# Fitting a helical minibinder to a Rieske domain surface

A site that mixes aromatic rings and valines with acidic side chains and exposed backbone sets a binder two tasks: covering the nonpolar patches and giving the polar groups suitable partners. The target here, a Rieske domain-containing protein from Pseudomonadota, presented such a site to a 74-residue minibinder.

Target sequence: MKTMLRLCAESEVVEGVPVSVELDNIPPLAVYRINDEIYVTDRTCTHGDADLTEGFQDGDEIECPFHGGSFSIKTGEAVNLPCSKPLTTYPVQVIDGIVCIEMPNHSA

Starting binder: MEELLRAYRDFLERIVAEADDREMAERLARLARRKYELMFELEVRRQGRPSLTEEEKREIDRALDRIKREVFAR

Backbone model:
Amino acid sequence: MKTMLRLCAESEVVEGVPVSVELDNIPPLAVYRINDEIYVTDRTCTHGDADLTEGFQDGDEIECPFHGGSFSIKTGEAVNLPCSKPLTTYPVQVIDGIVCIEMPNHSA
Amino acid sequence: MEELLRAYRDFLERIVAEADDREMAERLARLARRKYELMFELEVRRQGRPSLTEEEKREIDRALDRIKREVFAR
């Protein structure tokens, strides 16, 4: 099994209020709740480097806070212009009440 | 509660500074309003209460309205 990164307590994550997570030596991450399931994507919008946790969640979509555009939280797919490059998403495990993902181990 | 009102004001100030035009700023303010209303509900639940009272909702509503008017008047 690969090393798991511990991101935040599951209880901190509420639908509509994404949680920002910054860990050493990895890009910032955003943690979301949709219908009681937890999802993780890169925090940085691929269009304008905006912080997606400052944006607006509507169900399974997250809207960038200042420049418009949105992504699917579940797939990372860009949904509305000007966003076109997808977000990276990360498979999530909740272990002992903590949101975890596998350590990203290379740029590819 | 006052911390959230301050955060809302700070966010609206960023909207005014960064939005491309007034229509976008107004749209973003409406989205922010909805998100912050949820954050107020979450705060009372964190404190052990199930929800805001109707009086608290009215007070918050008035405060959010006042903040938006003040920030957007500039």
């Amino acid at each position: 099994m690969k090393t798991m990164l511990r991101l935040c307590a599951e209880s901190e994550v509420v639908e509509g209020v994404p949680v920002s997570v910054e860990l050493d030596n990895i890009p910032p991450l955003a943690v979301y709740r949709i219908n009681d399931e937890i999802y993780v994507t890169d925090r940085t919008c691929t269009h304008g480097d905006a912080d997606l946790t400052e944006g607006f969640q509507d169900g399974d979509e997250i809207e960038c806070p200042f420049h418009g555009g949105s992504f699917s939280i579940k797939t990372g797919e860009a949904v509305n212009l000007p966003c076109s490059k997808p977000l990276t998403t990360y498979p999530v495990q909740v272990i002992d009440g903590i949101v975890c993902i596998e350590m990203p181990n290379h740029s590819a | 509660m006052e911390e959230l009102l301050r955060a809302y004001r700070d966010f609206l100030e960023r909207i005014v500074a960064e939005a491309d035009d007034r229509e976008m700023a107004e749209r973003l303010a409406r989205l922010a309003r909805r998100k912050y209303e949820l954050m107020f509900e979450l705060e009372v639940r964190r404190q052990g209460r199930p929800s805001l009272t109707e009086e608290e909702k009215r007070e918050i509503d008035r405060a959010l309205d006042r903040i938006k008017r003040e920030v957007f008047a500039r």

All structures and binding effects described here were computed, and none has been checked by experiment. Each candidate was built from the current lead and compared with it. Residues belong to the binder unless marked as the target's.

## F11E/L28I

In the starting design, F11 on helix 1 lay against target F56 and F66, and L28 on helix 2 also met target F66. The candidate ranked far worse and had no reliable docked structure. Placing a charge against two aromatic rings was a plausible cause, though L28I may have contributed.

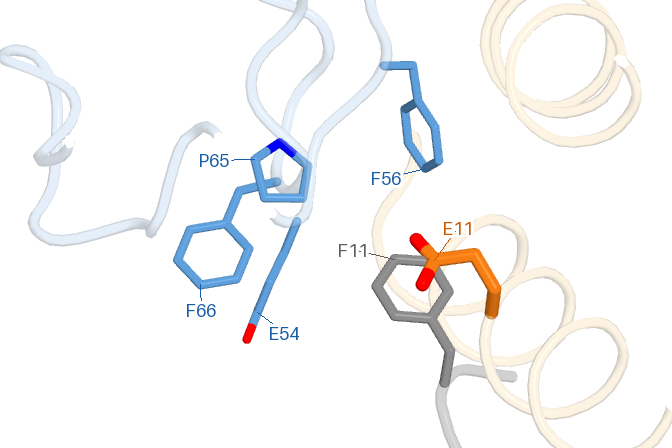
F11E near target F56 and F66, with the old side chain gray, the new one orange and target residues blue. Here and below, any dashes link polar atoms that lie close in one sampled model; some don't hold up in repeat predictions, and the text doesn't count them.

## L31H/L38F

L31 contacted target F56, while L38 covered target G16 and V17. Computed binding fell sharply, and the binder could not be placed with confidence. Either histidine's polarity or phenylalanine's bulk may have disturbed the fit.

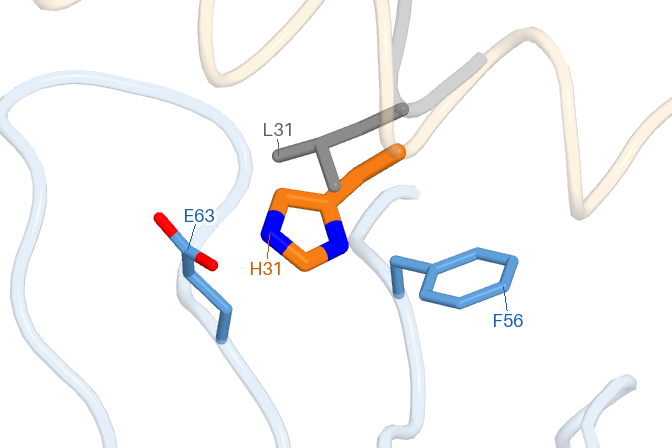
L31H beside target F56 and E63.

## F11L/L31K/L42E

F11 touched target F56 and F66, L31 touched target F56, and L42 reached target V14 and V17. This candidate ranked better and became the current lead.

L11 kept both aromatic contacts, while E42 retained only target V14. K31 still lay against target F56 and added a salt bridge to target E63. Elsewhere, M24 gained contact with target H67, and L28 with target P65. Lysine's nonpolar stem and charged tip probably suited the neighboring ring and acid, but its effect was not isolated.

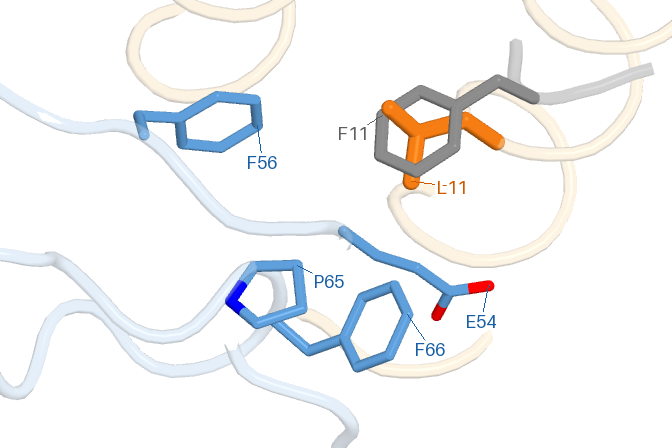
F11L beside target F56 and F66.

## D20S/R27K

D20, in a loop, grazed target H67, and R27 formed a salt bridge with target E63. The pair ranked lower. S20 had no persistent contact and K27 only brushed the acid, suggesting that arginine's reach mattered as well as its charge.

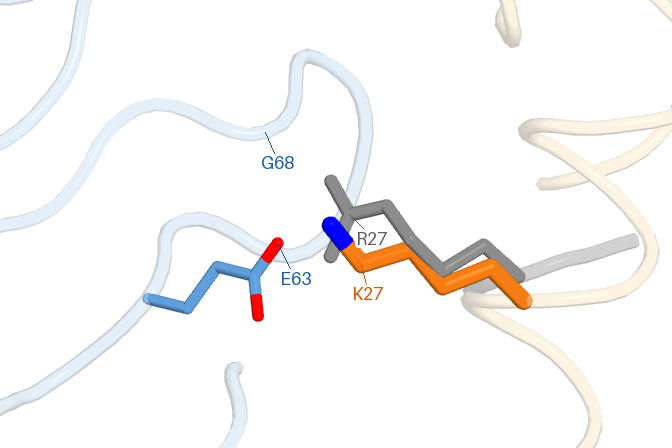
R27K near target E63 and G68.

## L11I/K35M

L11 sat against both target phenylalanines. K35 rested on target F56 and hydrogen-bonded to the backbone of target T53 and G55. The calculation strongly disfavored these swaps and gave no dependable binding geometry. Methionine cannot donate lysine's hydrogen bonds, which was a likely cost, and isoleucine's branching may have added another.

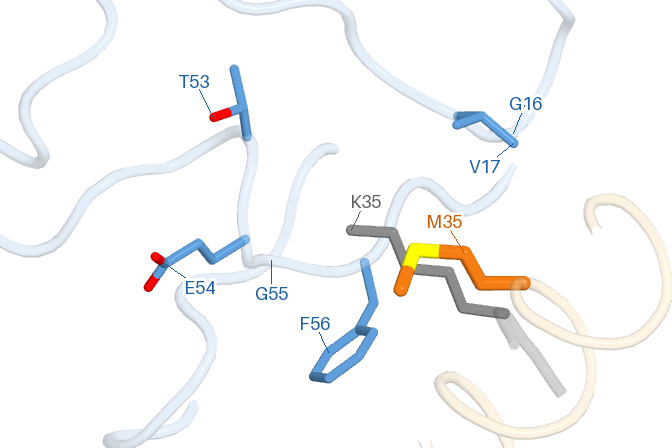
K35M near target T53, G55 and F56.

## L11W/K31L/L38A

L11 contacted the target's aromatic pair, K31 met target F56 and E63, and L38 lay by target V17. The candidate ranked far lower, with its placement uncertain. Crowding at position 11, loss of the charge at 31 and a gap at 38 were all possible reasons.

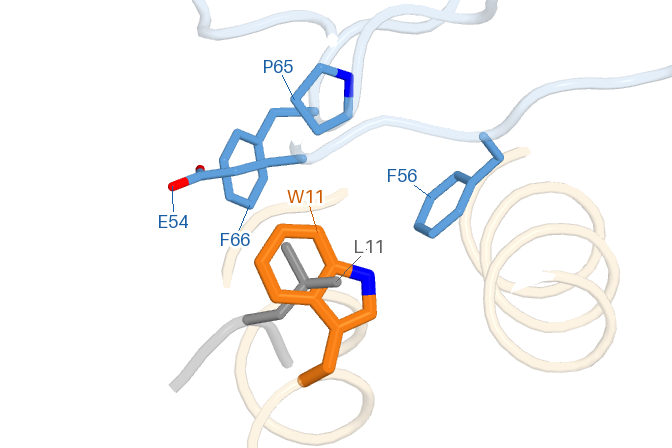
L11W beside target F56 and F66.

## M24L/K35Y

M24 touched target H67 and G68, while K35 bonded to the target backbone. Computed binding dropped steeply, and no trustworthy complex emerged. A rigid tyrosine probably could not reproduce lysine's hydrogen bonds, although this candidate alone could not separate the swaps.

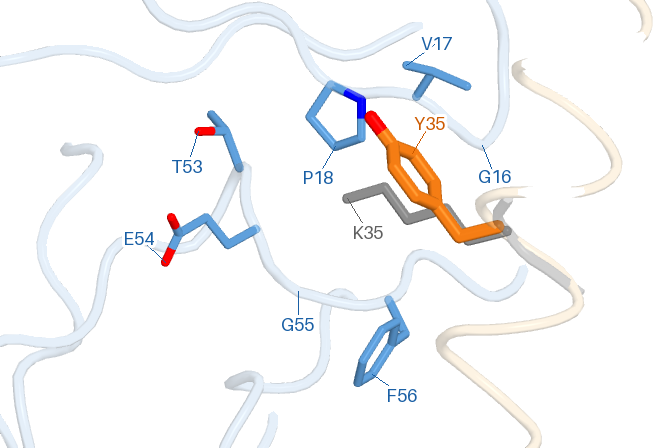
K35Y, laid onto the earlier design's pose, near target T53, G55 and F56.

## E18F/R27V/E42K

E18 contacted target F66 and shared a backbone hydrogen bond with target H67. R27 paired with target E63, and E42 touched target V14. This combination ranked worse.

F18 kept the ring contact without the hydrogen bond, and V27 lost the salt bridge. M24 also separated from target H67, and L38 from target V17. K42 kept target V14 and bonded to the backbone of target E12, apparently too little compensation.

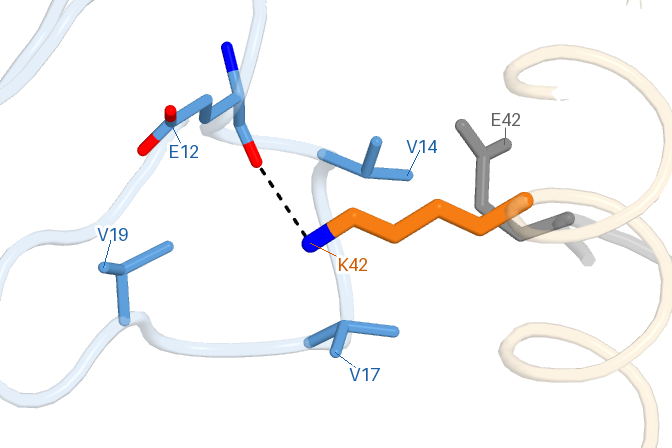
E42K near target E12, V14 and V17.

## R14M/R27Y/L28A

R14 and R27 formed salt bridges with target E54 and E63, respectively. R14 also touched target F66, while L28 nestled among target F56, P65 and F66. The candidate was heavily disfavored and could not be docked reliably. Removing both charge pairs while shrinking a central leucine probably cost too much.

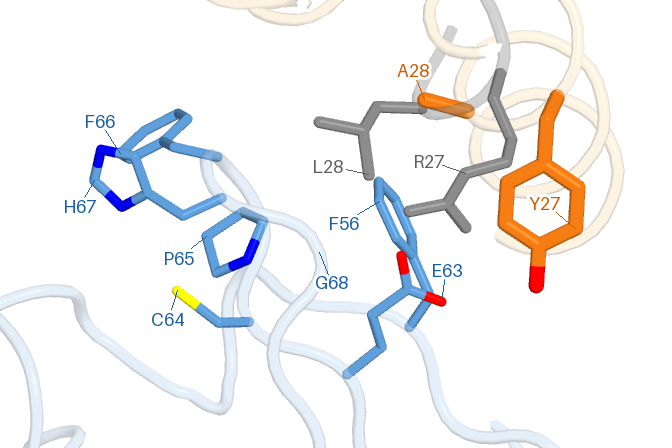
L28A and R27Y near target F56, E63, P65 and F66.

## M24Q/K31L

M24 lay against target H67 and G68, and K31 engaged target F56 and E63. Computed binding went down markedly. Q24 only skimmed the target loop, and L31 kept the ring contact without the salt bridge. The result suggested a need for nonpolar contact at 24, positive charge at 31, or both.

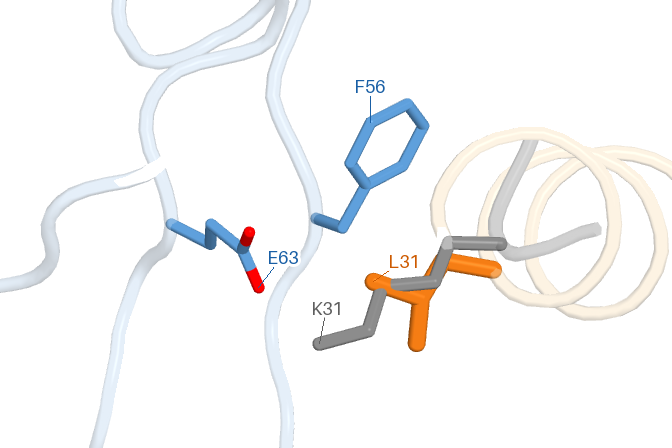
K31L beside target F56 and E63.

## D21S/M24L

D21 had no lasting target contact, whereas M24 met target H67 and G68. The candidate ranked higher, and both swaps were carried forward.

S21 remained off the interface and L24 touched only target H67, so the contacts did not explain the gain. Since leucine was acceptable here, K35Y became the likelier cause of the drop with M24L/K35Y.

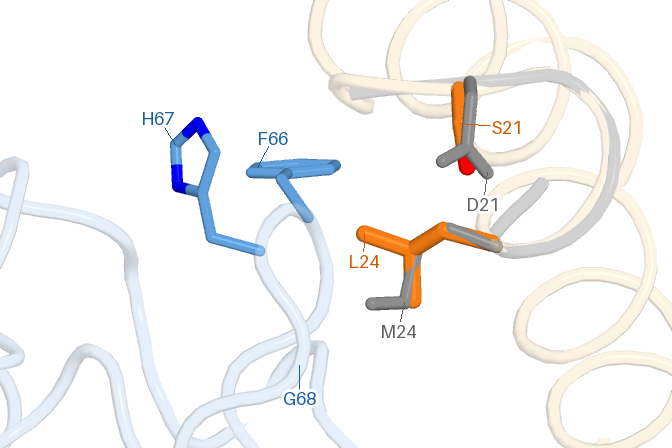
M24L and D21S with target F66, H67 and G68.

## R34E/Q47R/K68I

R34 and Q47 on helix 2 and K68 on helix 3 had no regular partners on the target. The ranking was essentially unchanged, and the current lead stayed. The replacements also made no lasting contacts. The salt bridge from K31 to target E63 disappeared, hinting that it was not indispensable.

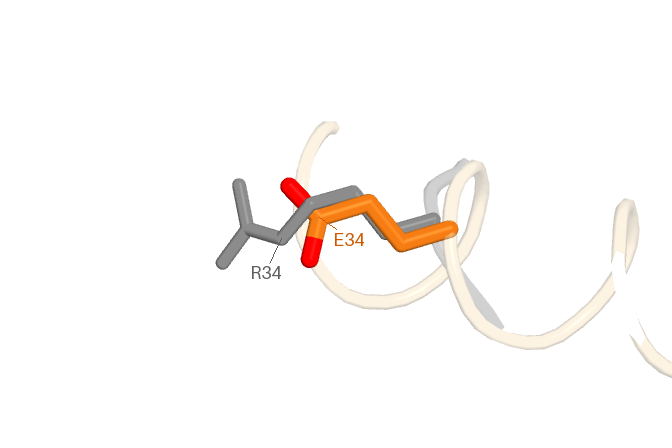
R34E, with no target residue close enough to be drawn.

## E42L/R74Q

E42 touched target V14, while the terminal R74 had no stable contact. Computed binding went up, making this the current lead.

Restoring leucine at 42 recovered contact with target V17 alongside V14, and Q74 stayed uninvolved. A nonpolar side chain probably suited the valines better than a carboxylate, although a charge effect from R74Q remained possible. The earlier L42E may thus have been a passenger among helpful swaps.

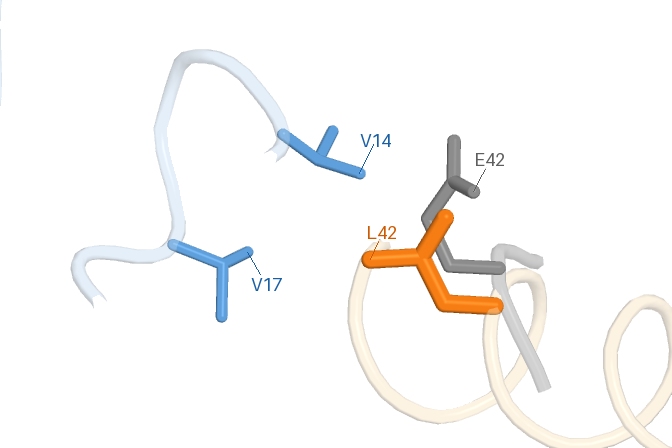
E42L beside target V14 and V17.

## R14P/L28F

R14 engaged target E54 and F66, and L28 contacted target F56 and F66. The candidate ranked far worse.

F28 additionally reached target P65 and G68, but P14 lost the salt bridge. E18 lost its hydrogen bond to target H67, L24 its contact with that residue, and K35 its contact with target F56. Proline may have distorted helix 1, or the larger ring may have shifted the binder.

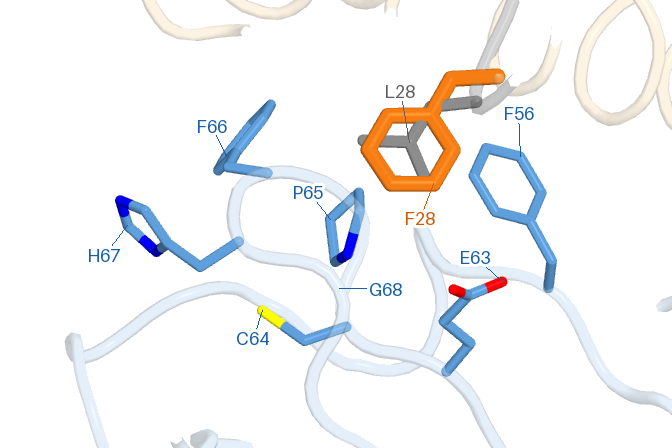
L28F among target F56, P65, F66 and G68.

## L24F/L38F

L24 rested against target H67, and L38 against target V17. The calculation disfavored the pair. F24 added target G68 and F38 added target V14, but L11 lost target F56 and R27 lost its bridge to target E63. The larger rings seemed to gain local contact at the expense of the overall fit.

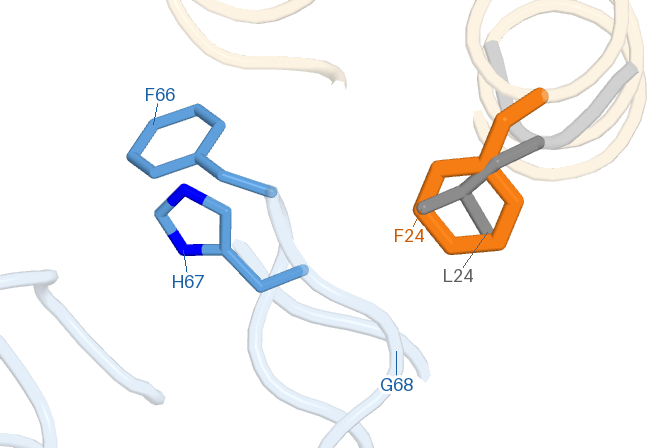
L24F near target F66, H67 and G68.

## L11W/E18H/L28I

L11 and L28 each touched both target phenylalanines, while E18 met target F66 and H67. Computed binding declined sharply, leaving no credible docked arrangement. L11W and L28I had each appeared in another steep loss, suggesting sensitivity to side-chain shape, though neither was tested alone.

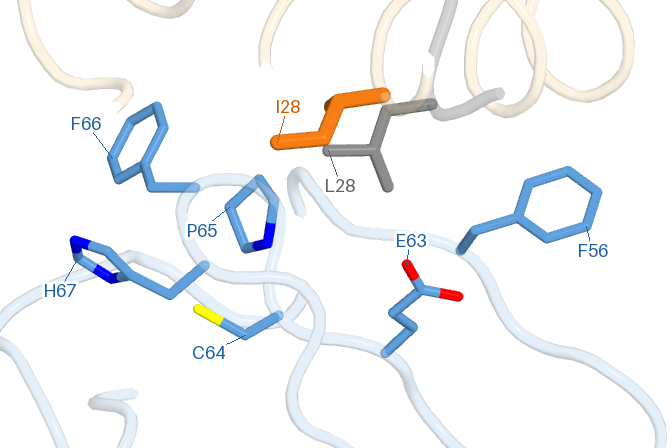
L28I near target F56, P65 and F66.

## L24Y/K35L/L42Y

L24 contacted target H67, K35 bonded to the backbone of target T53 and G55, and L42 covered the target's valine patch. This candidate ranked far lower, with an unresolved position on the target. As with the other replacements of K35, losing the ammonium group was a plausible cause, here confounded by two bulky tyrosines.

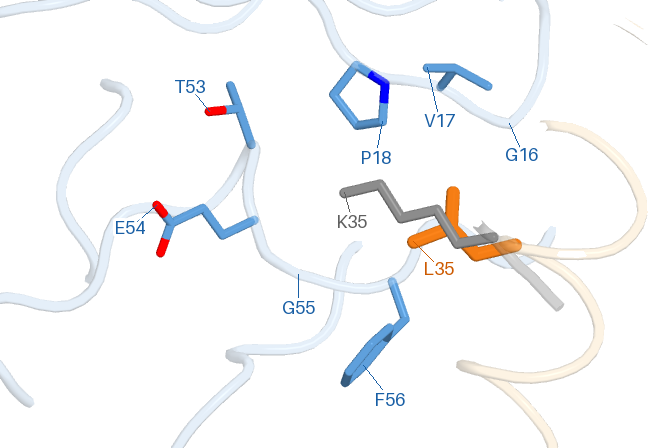
K35L near target T53, G55 and F56.

## R14E/A19I/L42K

R14 paired with target E54, A19 lightly brushed target F66, and L42 spanned target V14 and V17. The swaps were strongly disfavored.

E14 and I19 both touched target F66, but the salt bridge was gone and K42 kept only target V14. The links from E18 and L24 to target H67 also vanished, as did that from L28 to target F66. Repulsion between E14 and target E54 may have unsettled the interface.

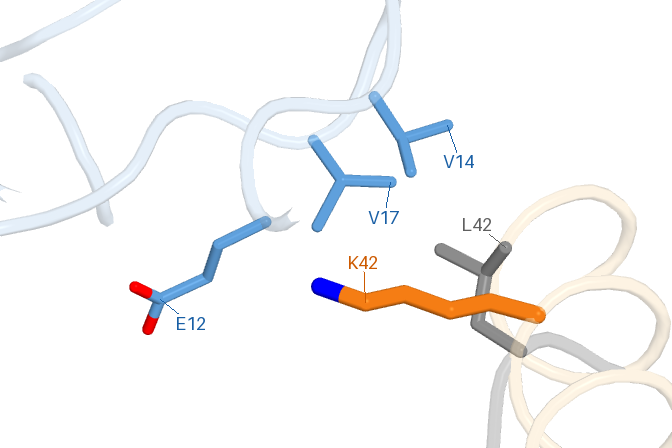
L42K near target E12, V14 and V17.

## The resulting design

The best design was the E42L/R74Q candidate, which differed from the start by F11L/D21S/M24L/L31K/R74Q. It ranked far better than the starting binder, and its interface was predicted with confidence.

Final sequence: MEELLRAYRDLLERIVAEADSRELAERLARKARRKYELMFELEVRRQGRPSLTEEEKREIDRALDRIKREVFAQ

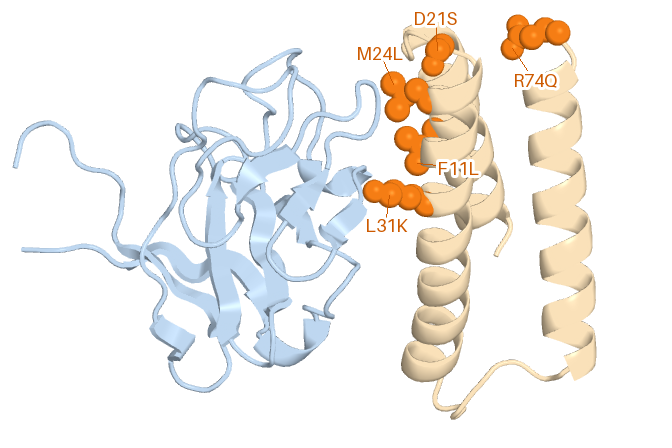
The final complex, with the target pale blue, the binder pale orange and side chains that differ from the start as orange spheres.

## What this target wants from a binder

The predictions favored moderately sized nonpolar side chains over the target's hydrophobic patches. L11 and L28, supported by I15 and A32, covered target F56 and F66. L24 met target H67, while L38, M39 and L42 gathered around target V17, with L42 also reaching target V14.

Around these contacts, the calculation favored long, positively charged side chains: R14 for target E54, R27 and K31 for target E63, and K35 for the backbone of target T53 and G55. E18 added a backbone hydrogen bond with target H67.

Candidates ranked lower whenever they replaced R14, R27, L28 or K35, or introduced aromatic bulk at 11, 24 or 38. Because swaps always came in groups, these are patterns to avoid in the predictions, and the cost of each single change remains an inference.